The target is a plasmid stabilization system protein from Marinomonas, and the binder is a nanobody.

Target sequence: MGSTAYGAECSDKKSMEVADEYSQALMNGEVFKRAKVLKRHHPSKRKEVASYIKAGDLYYTIYTLVSNDCVAHMIKRTKGRY

Starting nanobody: QVQLQESGGGLVQAGGSLRLSCAASGSLSSIESMGWYRQAPGKQRELVAAIFSNGNTLYANSVKGRFTISRDNAANTVYLQMNSLKPEDTAVYYCNVESLDEDEYALTYWGQGTQVTVSS

The site combines a target helix carrying Glu21, Tyr22, Ala25 and Leu26 with a strand running from Val71 to Arg77 and their neighboring loops. The binder's CDR2 lies against the helix, while CDR3 follows the strand. Numbering is sequential along each chain, with no antibody scheme applied. All structures and binding outcomes here come from computation, and none is measured.

The F52W+Y105F mutant is predicted to be a worse binder than the running best, at this point the starting design. The binder's Phe52 (CDR2) rests against target Tyr22, Ala25 and Leu26, and its Tyr105 (CDR3) against target Lys76. The mutant cannot be placed reliably. Tryptophan may crowd the helix, but its effect is inseparable here from the loss of the hydroxyl at 105.

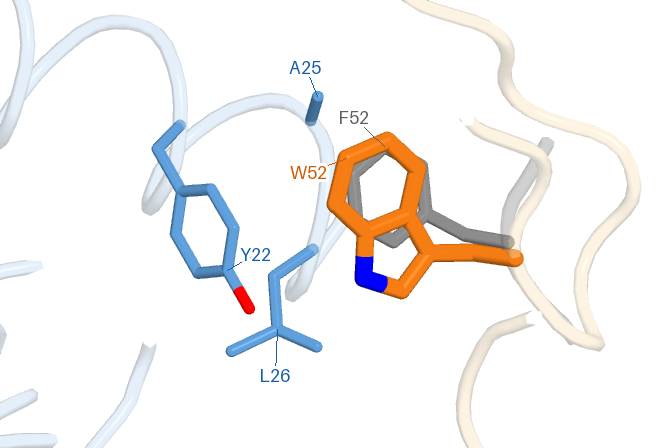
F52W beside target Tyr22, Ala25 and Leu26, with the old side chain gray, the new one orange and target residues blue. In every panel, a dashed line is a polar contact in that particular model; some don't hold up in repeat predictions, and the text doesn't count them.

Next is L58H+L100Q. Predicted verdict: a severely impaired binder. The binder's Leu58 (CDR2) lies against target Glu21 and Tyr22, and Leu100 (CDR3) against target Met74 and Arg77. No dependable binding mode emerges, plausibly because both greasy side chains become polar.

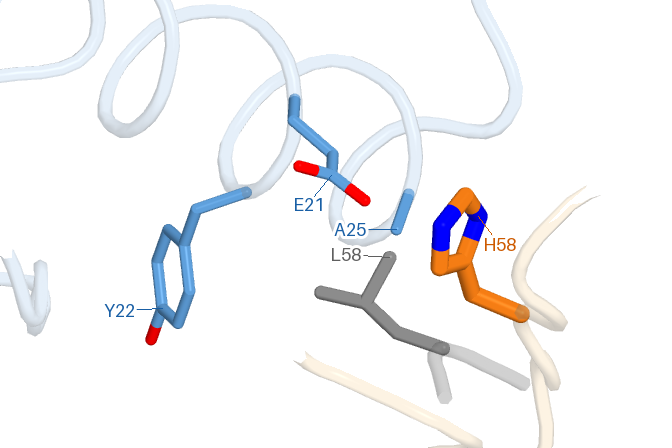
L58H near target Glu21, Tyr22 and Ala25.

Against the target, S33P+L58V is expected to perform worse than the running best. The binder's Ser33 (CDR1) only grazes target Tyr22, and the mutant's placement is uncertain. Proline could distort the backbone, or valine could fall short of the helix that leucine reaches.

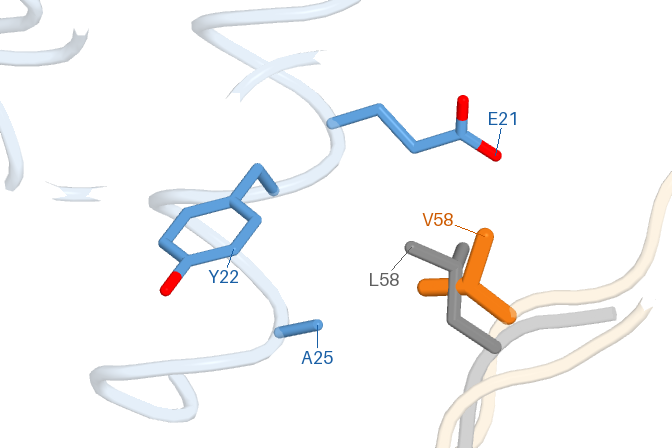
L58V near target Glu21, Tyr22 and Ala25.

The E104Y mutant looks, in the model, like a better binder than the running best. The binder's Glu104 (CDR3) forms a salt bridge and a backbone-to-backbone hydrogen bond with target Arg77. Tyrosine gives up the salt bridge, keeps the backbone bond and spreads across target Arg77, Thr78 and Lys79. Arginine and lysine have long hydrocarbon stems, and covering them with a ring seems worth more than the charge pair. E104Y is carried forward.

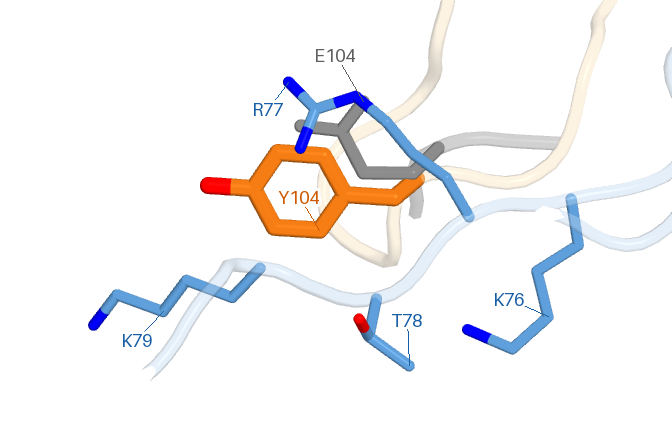
E104Y with target Lys76, Arg77, Thr78 and Lys79.

For Y104E+Y105Q, the computed verdict is an impaired binder. Glutamate restores the salt bridge to target Arg77 but abandons Thr78 and Lys79. The binder's Gln105 still meets target Lys76, though its Asp103 loses a backbone hydrogen bond to that lysine. Undoing the previous gain could account for the decline, leaving glutamine's share unclear.

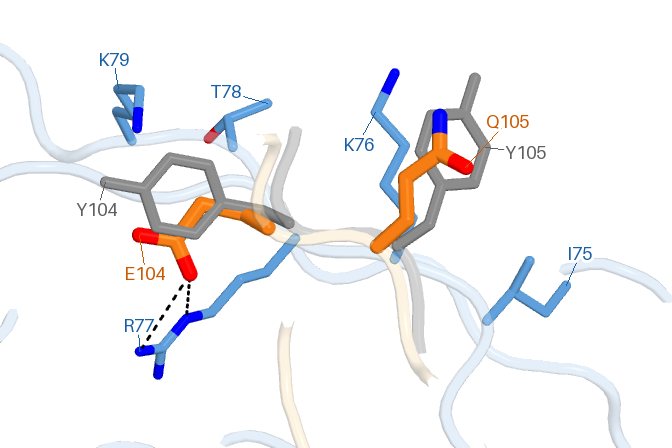
Y104E+Y105Q along target Ile75 to Lys79.

L58P is predicted to perform far worse than the running best. The binder's Leu58, now touching target Glu21, Tyr22 and Ala25, gives way to a proline with no lasting contact. Binder Asn56 also stops nestling against target Ala25, and binder Leu47 leaves target Val71. Proline is short and lacks a backbone NH, so it probably disturbs the local structure as well as removing packing.

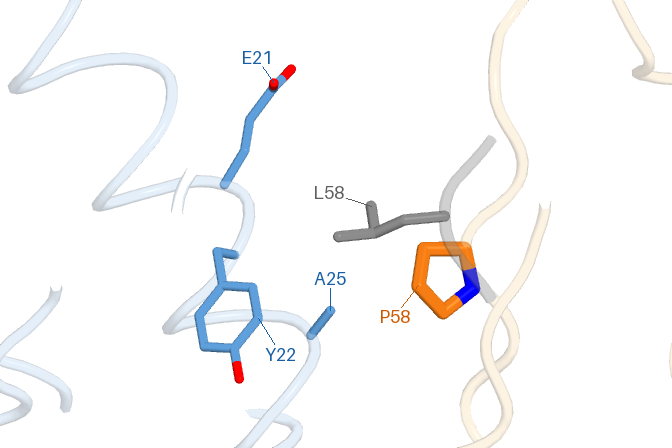
L58P near target Glu21, Tyr22 and Ala25.

The L100M mutant is modelled as neither a better nor a worse binder than the running best. Methionine meets target Met74 and Arg77 just as leucine does, suggesting that either medium-sized hydrophobic side chain serves. Leucine stays.

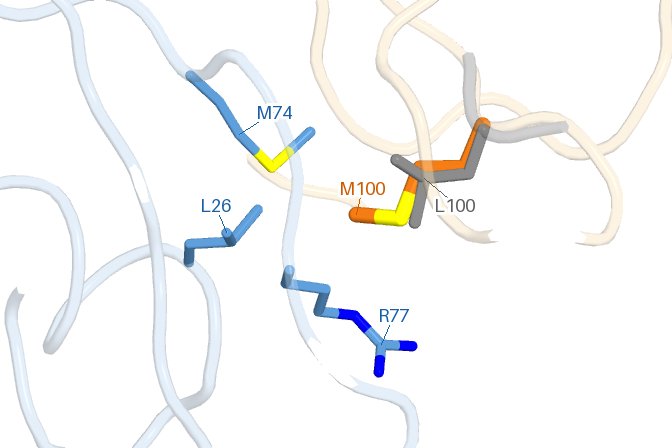
L100M with target Leu26, Met74 and Arg77.

Next is L58N+T108I. Predicted verdict: an impaired binder. The binder's Asn58 fails to hold the helix, while Ile108 (CDR3) only brushes target Met74, replacing a threonine with no regular partner. A hydrogen bond from binder framework Gln44 to target Asn68 also disappears. Losing leucine's nonpolar surface is the likelier cause, though it is not isolated.

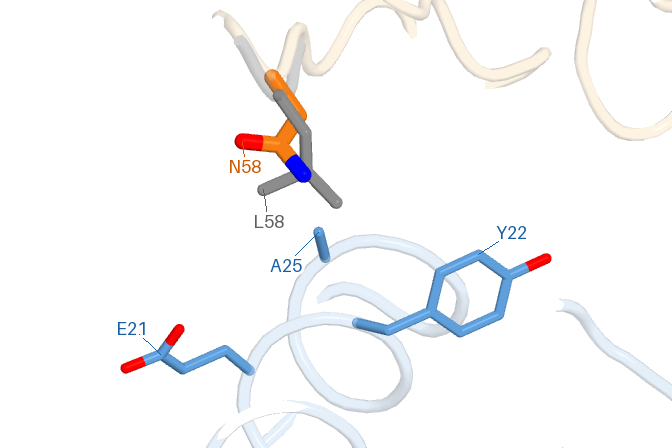
L58N near target Glu21, Tyr22 and Ala25.

Against the target, I31D+E98F is expected to perform better than the running best. Binder position 31 (CDR1) has no persistent contact before or after. In CDR3, Glu98 hydrogen-bonds to target Tyr22 and His73, whereas Phe98 settles against target Leu26 and Met74. Binder Leu100 releases that methionine, and binder Leu47 leaves target Val71. A ring between hydrophobic residues of the helix and strand is a plausible source of the gain, but neither mutation is tested alone. Both are carried forward.

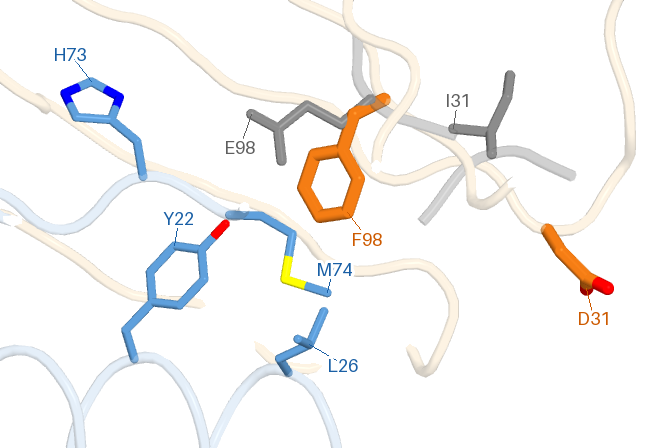
I31D+E98F, with target Tyr22, Leu26, His73 and Met74.

The F52Y mutant looks like a far worse binder than the running best in the prediction. The ring keeps target Ala25 and Leu26 but loses Tyr22, and renewed contact between binder Leu100 and target Met74 does not compensate. There may be no room or partner for the added hydroxyl.

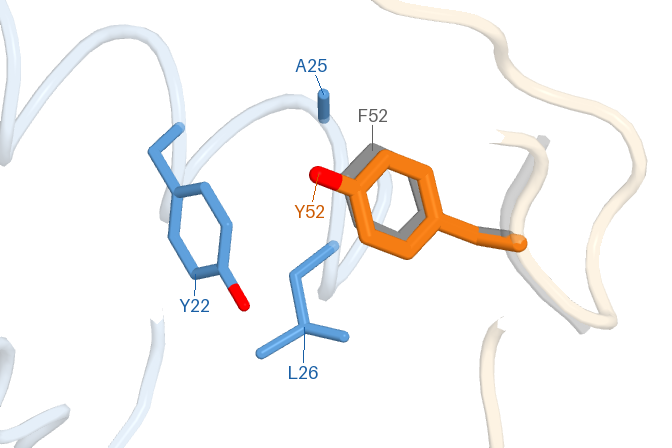
F52Y beside target Tyr22, Ala25 and Leu26.

For S33D+Y104S, the computed verdict is a severely impaired binder. No trustworthy complex is obtained. Serine is too small to cover target Arg77 to Lys79 as tyrosine does, and aspartate adds charge where binder Ser33 skims hydrophobic target Leu26. Either could contribute.

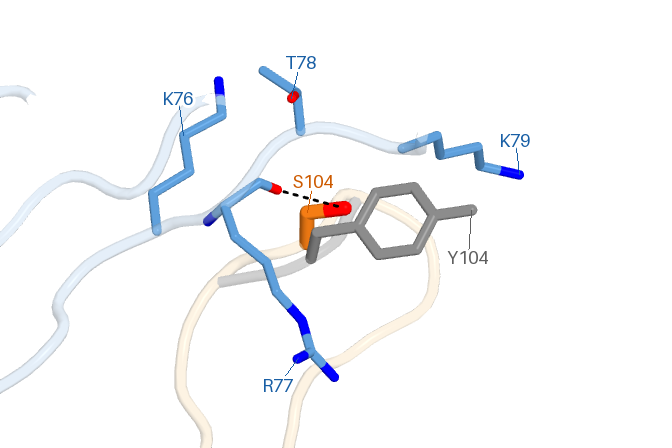
Y104S with target Lys76, Arg77, Thr78 and Lys79.

D103I+Y105F is predicted to perform worse than the running best. The binder's Ile103 loses aspartate's backbone hydrogen bond to target Lys76 and only glances off Arg77, while Phe105 keeps its contact with the lysine. Elsewhere, the binder gains packing with target Val71, Met74 and Ile75, but loses its Gln44 bond to target Asn68 and its Asn56 packing with target Ala25. These mixed changes give no clear explanation.

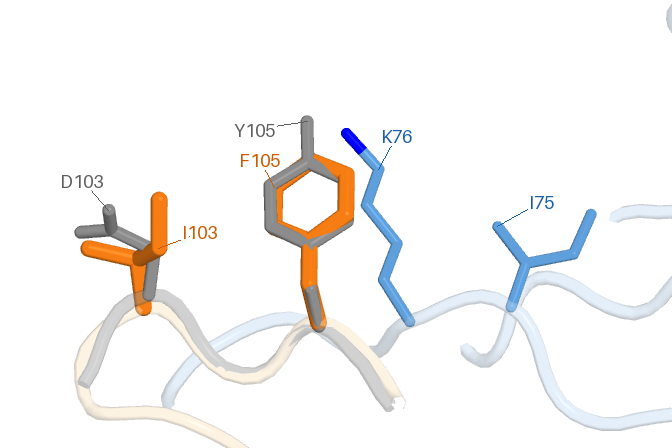
D103I+Y105F near target Ile75 and Lys76.

The F52V mutant is modelled as a far worse binder than the running best. Valine reaches only target Leu26, giving up Tyr22 and Ala25, although binder Leu58 picks up that alanine. Hydrophobicity apparently does not suffice without the ring's breadth.

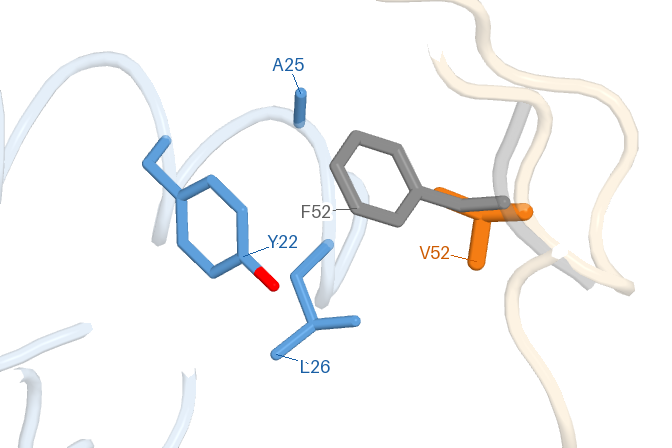
F52V beside target Tyr22, Ala25 and Leu26.

Next is N54D+Y105K. Predicted verdict: a severely impaired binder. The binder's Asn54 (CDR2) hydrogen-bonds to the backbone of target Ala25 and Leu26, and the mutant has no reliable placement. Aspartate cannot donate to backbone carbonyls as asparagine can, and the new lysine may repel target Lys76. Their effects cannot be separated.

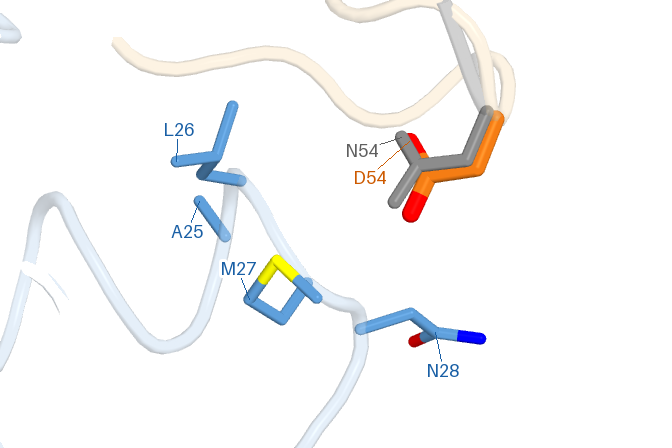
N54D near target Ala25, Leu26, Met27 and Asn28, with the mutant laid onto the earlier design's pose.

Against the target, Y104G is expected to perform worse than the running best. Glycine keeps the backbone bond to target Arg77 but loses the ring's packing, and binder Asp103 loses its bond to target Lys76. Added contacts from binder Leu100 and Trp110, to target Met74 and His73 respectively, do not make up for this. The tyrosine side chain thus appears to matter in itself.

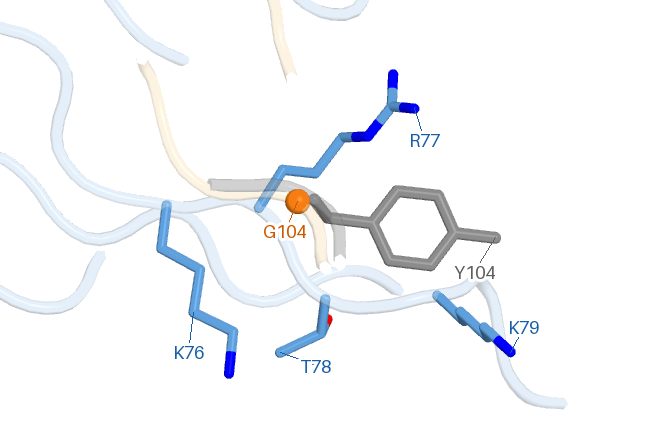
Y104G with target Lys76, Arg77, Thr78 and Lys79.

The F52W mutant, now on its own, is predicted to be a far worse binder than the running best. Phenylalanine's fit against target Tyr22, Ala25 and Leu26 gives way to an uncertain complex. Together with tyrosine and valine, this suggests a space closely matched to phenylalanine.

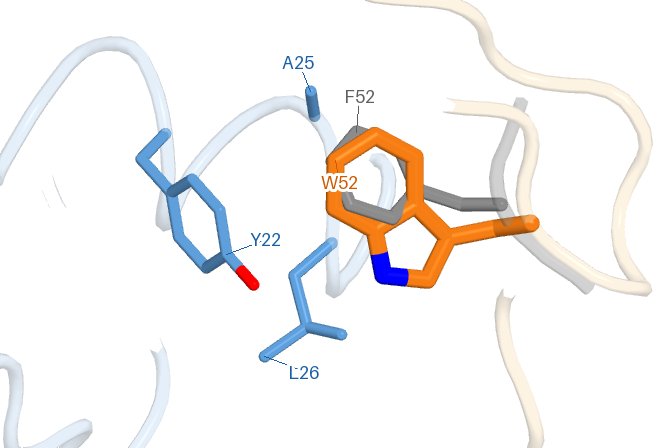
F52W beside target Tyr22, Ala25 and Leu26.

For N54F+Y104W, the computed verdict is an impaired binder. The binder's Phe54 trades asparagine's backbone-directed hydrogen bonds for contact with target Met27 and Asn28, and binder Asn56 also leans on Asn28. Binder Trp104 retains the backbone bond to target Arg77 and covers Arg77 and Lys79, but misses Thr78. Either loss could explain the decline.

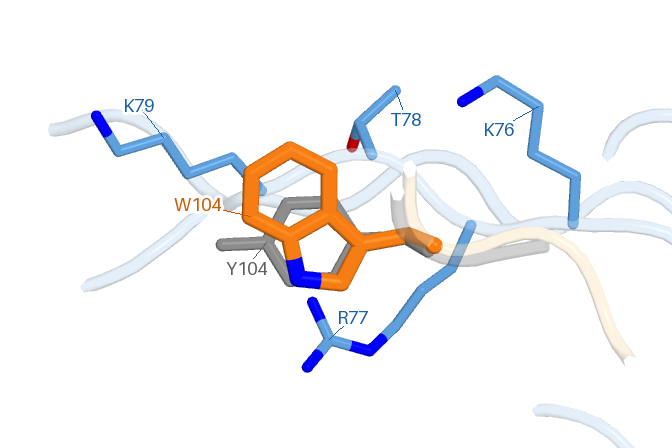
Y104W with target Lys76, Arg77, Thr78 and Lys79.

The best design overall carries I31D+E98F+E104Y. It is predicted to bind far better than the start, with moderate confidence in the modelled interface.

Final nanobody: QVQLQESGGGLVQAGGSLRLSCAASGSLSSDESMGWYRQAPGKQRELVAAIFSNGNTLYANSVKGRFTISRDNAANTVYLQMNSLKPEDTAVYYCNVFSLDEDYYALTYWGQGTQVTVSS

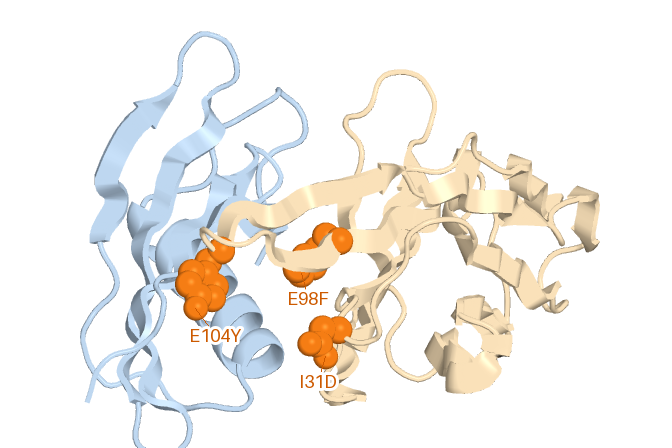
The final complex, with the target pale blue, the binder pale orange and side chains that differ from the start as orange spheres.

The predictions favor a binder that covers both helix and strand with well-fitted nonpolar surfaces. At the target's helix, they favor binder Phe52 and Leu58, with Asn54 and Asn56 hydrogen-bonding to the target backbone. Between target Leu26 and Met74 they favor binder Phe98, a preference seen only alongside Asp31. Along the strand, the favored design pairs the backbones of binder Tyr104 and Ala106 with target Arg77 and Ile75, and lays the tyrosine ring across target Arg77 to Lys79. Binder position 100 accepts leucine or methionine, and Asp103 and Tyr105 are best retained beside target Lys76, though the evidence there comes from paired mutations. The predictions argue against a larger, smaller or hydroxylated side chain at binder position 52, proline and probably short or polar residues at 58, and exchanging the tyrosine at 104 for a tiny residue or a salt bridge.